# Substitutions in a minibinder against 6-carboxy-5,6,7,8-tetrahydropterin synthase

The starting design is an 84-residue minibinder that sits against 6-carboxy-5,6,7,8-tetrahydropterin synthase from Lactobacillus. Every structure and binding effect here is computed, and none is measured.

Target sequence: MEKGRGSYKIISFLNAFTTFRMGNHIGSRNANTFEITCYIQTTKNFVTFSELEDAVNNVVRSLTDKDLNMLPKFANKDFSVEILTEYLAVMINNELFVNGNRLVKIEVAQSPTKIFCLDFE

Starting design: MSKKSKKKLKKLLVEAGFTPEEAERVIKALVKQKQPQFIAVGDYLVPLDENGDIKKIFKLDADEEMKEVSKAHILEFLKKVEAQ

Modelled complex:
């Protein structure tokens, strides 16, 4: 019997720092709260919201209270929400994939009105 | 999974540091799935459709840590499927 085509929506908040770079000097450090929305589908007959939340939050917690500009992904680059979203997409999908789930869309809000989206459908 | 998709995926897995034997085992494990899947391999995120075929590949500039994490998750997936 075919599984339904609905998606699960998981929202998480990432509190993390970004640091403005000025040549050789580290400039001001900004505190940010990013809203991360994940749209997830499953191949399984049964999945709990807790399983999906754990997958997302394992990644989010690994970044919490850290300076995102220190990630190798941002080496020699200014911070951008696009780069963060790509990083999150890979890392969250890795957590989902091993258990028969998949990330179909991710949205990362720098603010309530400034949101970058990746759609993998 | 078509022959073309198998060849492409094997190439990506070997480039990401899997042995050819490991890559074949991963492909066999993916074929056992009958649902769309996403896999992160090296610099790429690779969606697979219901038939296990590649329709599109997203190039995401992965750093070395991301590539190692992705490889570890593929091996974890492989172990889970082979234990069934």
């Amino acid at each position: 019997m075919e599984k339904g085509r609905g998606s699960y929506k998981i929202i998480s908040f990432l509190n993390a720092f970004t640091t403005f770079r000025m040549g050789n000097h580290i400039g001001s450090r900004n505190a940010n709260t990013f809203e991360i929305t994940c749209y997830i589908q499953t191949t399984k007959n049964f999945v709990t919201f807790s399983e999906l939340e754990d997958a997302v939050n394992n990644v989010v917690r690994s970044l919490t209270d850290k300076d995102l500009n220190m990630l190798p992904k941002f080496a020699n680059k200014d911070f951008s929400v696009e780069i963060l979203t790509e990083y999150l997409a890979v890392m969250i999908n890795n957590e989902l994939f091993v258990n028969g789930n998949r990330l179909v869309k991710i949205e990362v809000a720098q603010s309530p009105t400034k949101i970058f989206c990746l759609d993998f459908e | 999974m078509s022959k073309k998709s198998k060849k492409k995926l094997k190439k990506l897995l070997v480039e990401a540091g899997f042995t050819p034997e490991e890559a074949e085992r991963v492909i066999k494990a993916l074929v056992k799935q009958k649902q769309p899947q996403f896999i992160a391999v090296g610099d790429y995120l690779v969606p697979l459709d219901e038939n296990g075929d590649i329709k599109k590949i997203f190039k995401l500039d992965a750093d070395e840590e991301m590539k190692e994490v992705s490889k570890a998750h593929i091996l974890e997936f492989l172990k889970k499927v082979e234990a069934q």

The binder's third helix, from M66 to K80, lies along the target helix carrying V90, N94, F97 and V98. Its strands reach target R102 and F120, while loop residues D61 and D63 meet target K73. Each variant is made from, and compared with, the best design so far, called the parent sequence.

1. Q: Is L60→K expected to enhance or reduce affinity? A: It is expected to reduce it greatly. On the binder's third strand, leucine packs against target E86, and lysine adds a salt bridge there. However, neighbouring binder D61 loses its backbone hydrogen bond to target K73, so the new charge pair may not repay a disturbed loop.

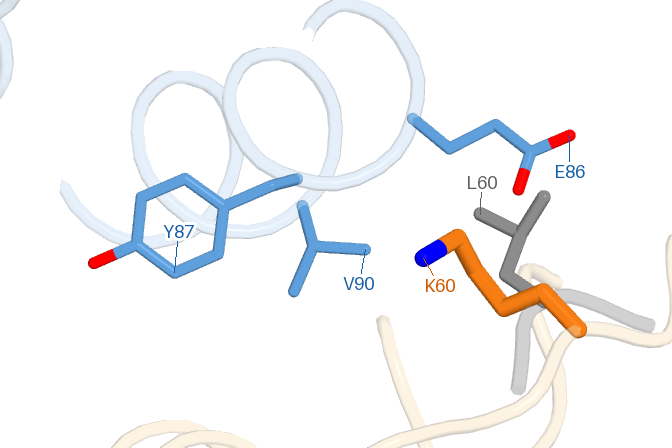
L60→K, with the old side chain gray, the new one orange, and target E86, Y87 and V90 blue. In every panel, a dashed line is a polar contact in that particular model; the discussion ignores those that don't recur across predictions.

2. Q: What does E76→P do to the strength of the complex? A: It is predicted to weaken it severely. Glutamate rests against target V98, whereas proline finds no lasting contact. Proline also lacks the backbone NH that helices rely on, so it probably distorts the third helix.

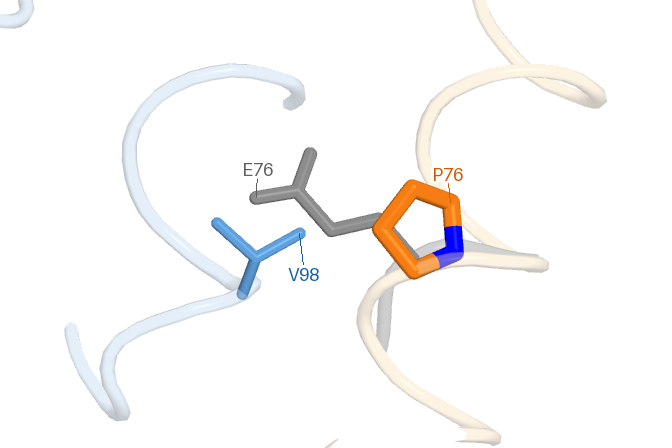
E76→P beside target V98.

3. Q: Is I74→L a gain-of-affinity substitution? A: No, predicted affinity falls sharply. This third-helix isoleucine only grazes target F97, and the variant cannot be placed reliably on the target. The contacts do not explain why so conservative a change costs so much.

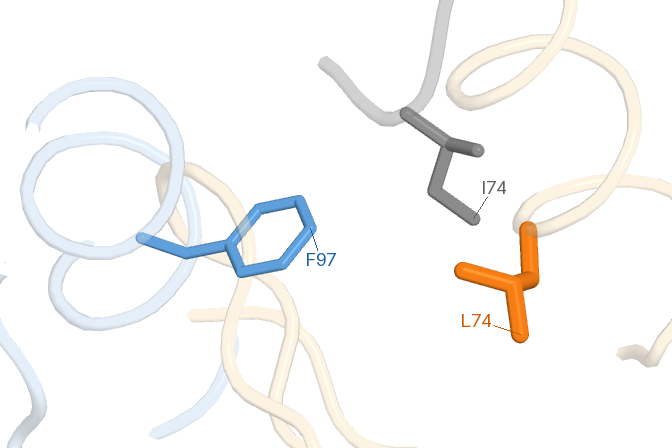
I74→L laid onto the parent's pose, with target F97.

4. Q: Suppose someone swaps in P36→L and H73→N. Is that an upgrade for binding? A: No, a large predicted downgrade. Binder loop position 36 still lies against target R102. In the third helix, the shorter asparagine keeps target N94 but gives up histidine's contact with V98 and hydrogen bond to E95. That loss is a plausible cause, though either substitution could be responsible.

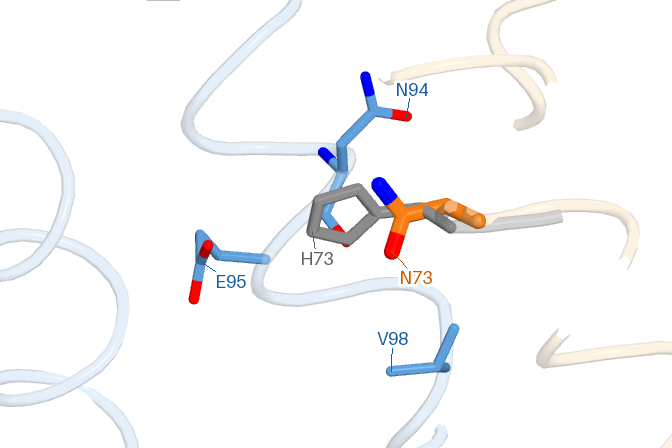
H73→N with target N94, E95 and V98.

5. Q: What does F38→W do to the interaction with the target? A: It tightens the modelled interaction. On the first strand, phenylalanine touches target R102 and F120 and makes a backbone hydrogen bond to N93. Tryptophan keeps that bond, packs against target A89, V90, N93, L103 and F120, and hydrogen-bonds to the L103 backbone. Its larger ring, which carries an NH donor, seems to fill the space between target helix and strands better. W38 joins the parent sequence.

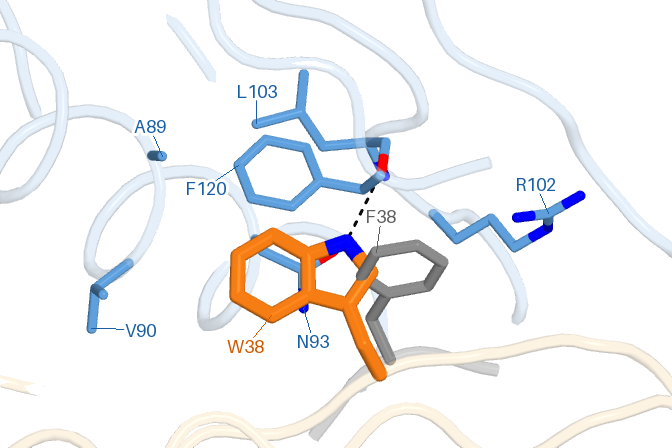
F38→W among target A89, V90, N93, R102, L103 and F120.

6. Q: Is V69→A expected to enhance or reduce affinity? A: It is expected to do neither. Both side chains reach target M91 from the third helix, suggesting that valine's extra bulk adds little. The parent sequence keeps V69.

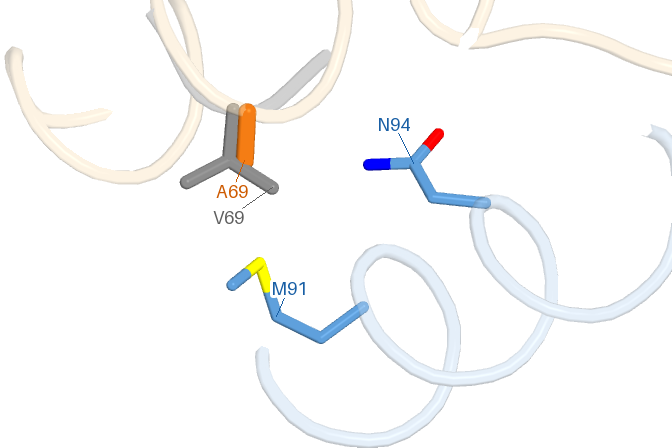
V69→A with target M91 and N94.

7. Q: What do S70→D and K80→I do to the strength of the complex? A: They weaken it greatly in the prediction. In the parent sequence, these third-helix residues hydrogen-bond to target N94 and N99, respectively. The variant has no dependable bound arrangement. Aspartate may fit poorly where a small, neutral serine sits, but its effect cannot be separated from isoleucine's.

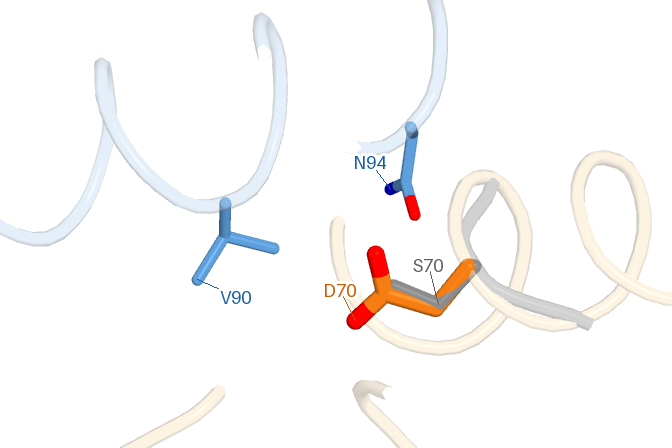
S70→D laid onto the parent's pose, with target V90 and N94.

8. Q: Are L60→K and E76→R a gain-of-affinity pair? A: No, computed affinity drops steeply. Binder R76 keeps the contact with target V98 and adds a salt bridge to E95, while binder K60 retains target V90 but leaves E86. Binder D61 loses both its backbone hydrogen bond to target K73 and a salt bridge to target K77. Lysine is the likelier culprit, given its earlier result alone.

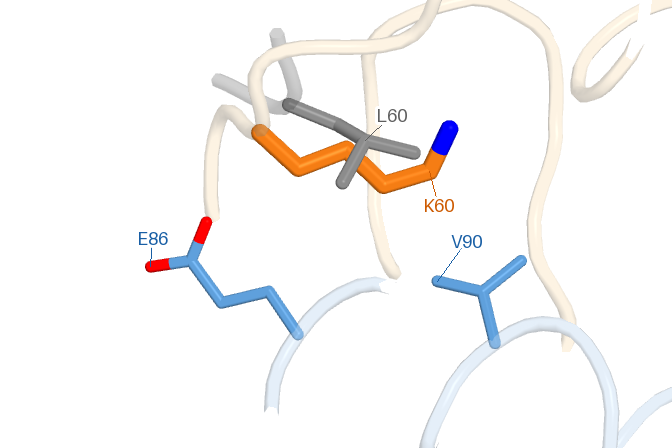
L60→K with target E86 and V90.

9. Q: Suppose A62→L is swapped in. Is that an upgrade for binding? A: No, it is modelled as a major downgrade. This loop alanine just brushes target K73, and leucine brushes target V90 instead. Binder D61 and D63 both lose their hydrogen bonds to target K73, suggesting that the bulkier residue shifts the loop.

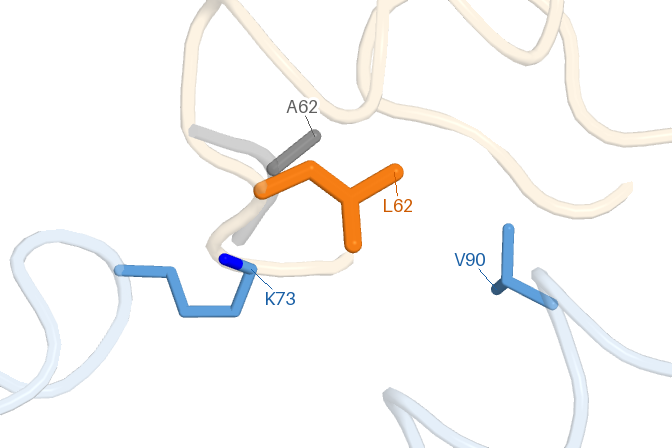
A62→L with target K73 and V90.

10. Q: What do Q37→Y and M66→E do to the interaction? A: They are predicted to tighten it. On the first strand, glutamine hardly reaches target R102, whereas tyrosine lies against target F97 and G100. In the third helix, glutamate preserves methionine's contacts with target K73, Y87 and V90 and adds a salt bridge to K73. Aromatic packing and charge pairing may both help, even as binder W38 loses its contacts with target L103. Both substitutions enter the parent sequence.

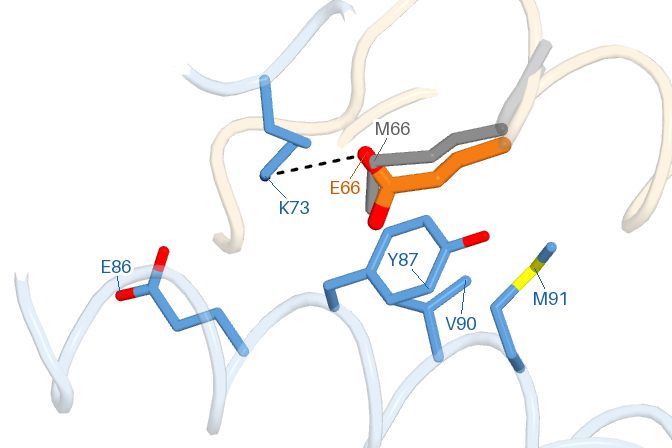
M66→E among target K73, E86, Y87, V90 and M91.

11. Q: Is L60→M expected to enhance or reduce affinity? A: Neither, as predicted affinity holds steady. Leucine now touches target V90, and methionine extends to E86 and F120 as well. Another flexible hydrophobic residue appears acceptable, but its wider reach brings no clear benefit. L60 stays.

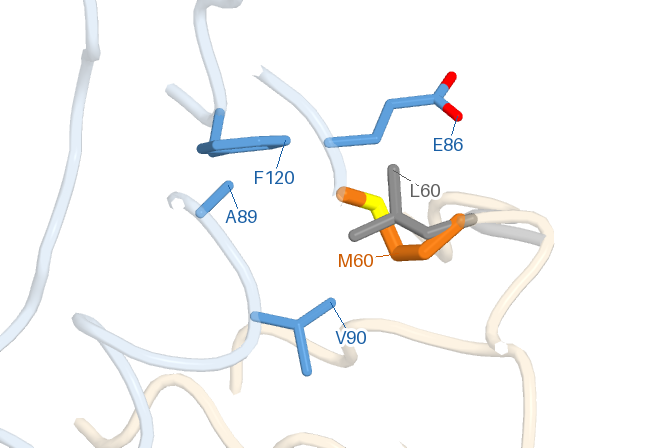
L60→M with target E86, A89, V90 and F120.

12. Q: What do L60→P and S70→G do to the strength of the complex? A: They leave the modelled complex far weaker. Leucine's packing against target V90 and serine's hydrogen bond to target N94 both fade to glancing contacts. Proline tends to disrupt strands and glycine to loosen helices, so either could also unsettle the binder's fold.

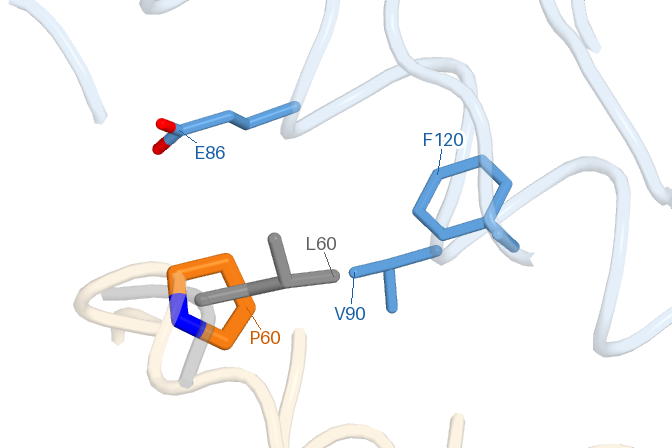
L60→P with target E86, V90 and F120.

13. Q: Do L45→A and E66→Q bring a gain in affinity? A: No, a large loss is predicted. Shortening the second-strand leucine removes its contact with target F120. Glutamine at binder position 66 trades the salt bridge with target K73 for a hydrogen bond, and moves from target V90 to M91. Lost hydrophobic packing, lost charge or both could account for the result.

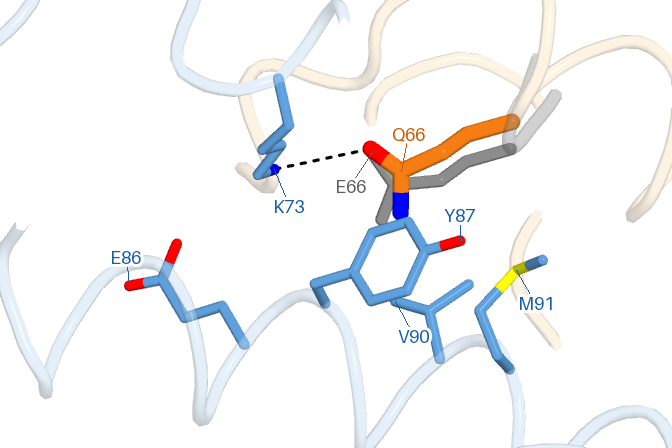
E66→Q among target K73, E86, Y87, V90 and M91.

14. Q: Suppose someone swaps in Q35→K. Is that an upgrade? A: No, predicted binding is more of a wash. This loop glutamine hydrogen-bonds to target T43 and the G100 backbone. Lysine stays against T43 and bonds to its backbone, which may be compensation enough. The parent sequence keeps Q35.

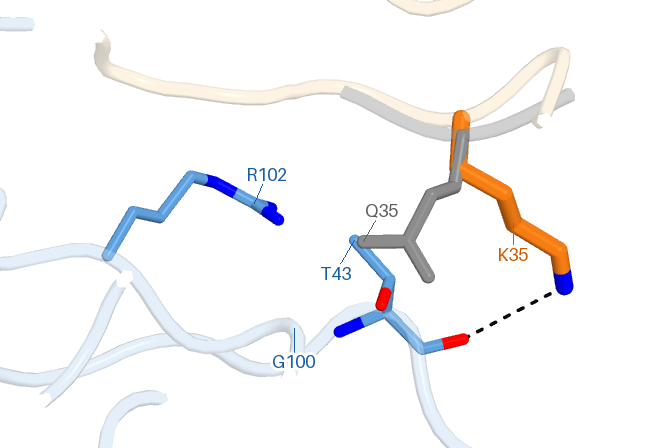
Q35→K with target T43, G100 and R102.

15. Q: What do P36→L and A62→L do to the interaction? A: They are expected to loosen it greatly. In the parent's loops, P36 packs against target R102 and makes a backbone hydrogen bond to it, while A62 skims target K73. The variant's placement is too uncertain to read new contacts. A62→L fares badly alone in an earlier parent, so the role of P36→L remains open.

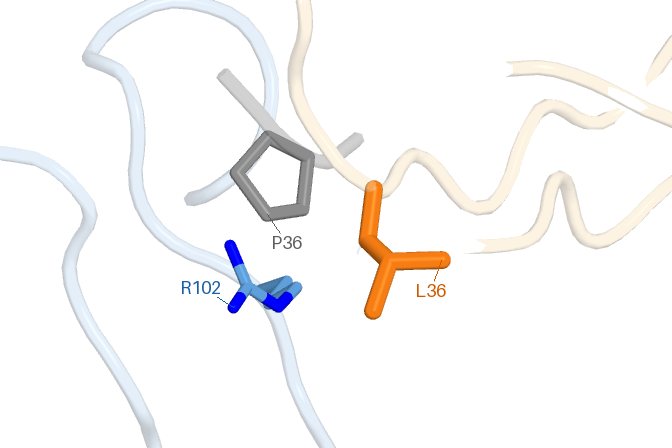
P36→L beside target R102.

16. Q: Is K80→R expected to enhance or reduce affinity? A: No notable change is expected. Near the end of the third helix, arginine keeps lysine's hydrogen bond to target N99 and also touches V98. One long, positive side chain seems to stand in for the other, and K80 stays.

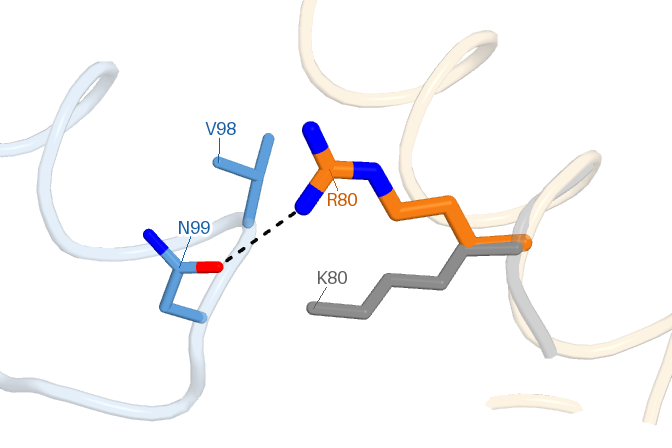
K80→R with target V98 and N99.

17. Q: What does K80→M do to the strength of the complex? A: Nothing notable, by prediction. Methionine gives up the hydrogen bond to target N99 and leans on target V98. Either that bond is worth little or the new packing offsets it. The parent sequence is unchanged.

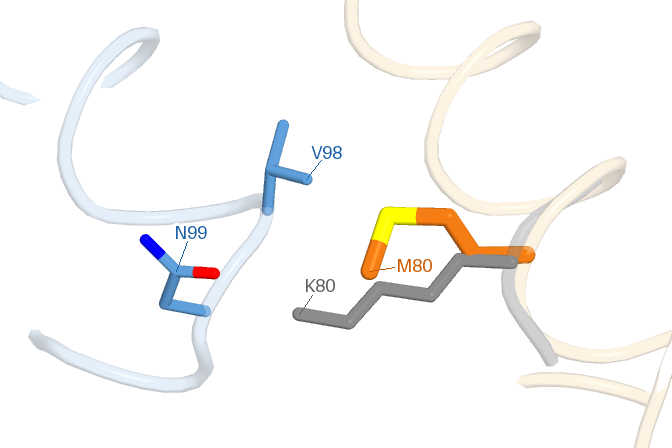
K80→M with target V98 and N99.

The best design overall carries F38→W, Q37→Y and M66→E, and is predicted to bind far better than the start, with a confidently modelled interface.

Final design: MSKKSKKKLKKLLVEAGFTPEEAERVIKALVKQKQPYWIAVGDYLVPLDENGDIKKIFKLDADEEEKEVSKAHILEFLKKVEAQ

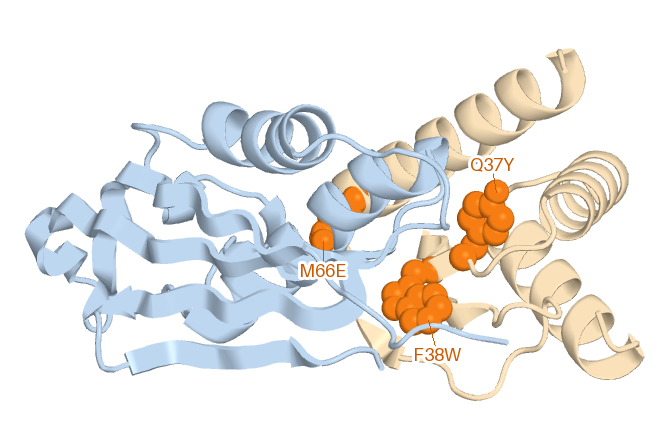
The final complex, with the target pale blue, the binder pale orange, and side chains that differ from the start as orange spheres.

What does this target want from a binder? The predictions favor large aromatics on the first strand: tryptophan at 38, which ends up against target R102 and V104 with a backbone hydrogen bond to N93, and tyrosine at 37, against target F97. They also favor glutamate at 66, facing target K73, although Y37 and E66 are supported only as a pair.

Around these, the favored design keeps hydrophobic side chains at binder 45 and 60, against target F120 and V90, and hydrogen-bonding S70 and H73, facing target N94 and E95. The evidence for 45, 70 and 73 comes only from double substitutions. There is latitude for lysine at binder 35, methionine at 60, alanine at 69, and arginine or methionine at 80.

The predictions argue against lysine at binder 60, leucine at 62 or 74, and proline within the contacting helix or, less certainly, the third strand. They favor preserving the hydrogen bonds from binder D61 and D63 to target K73 over adding a salt bridge at that loop's expense.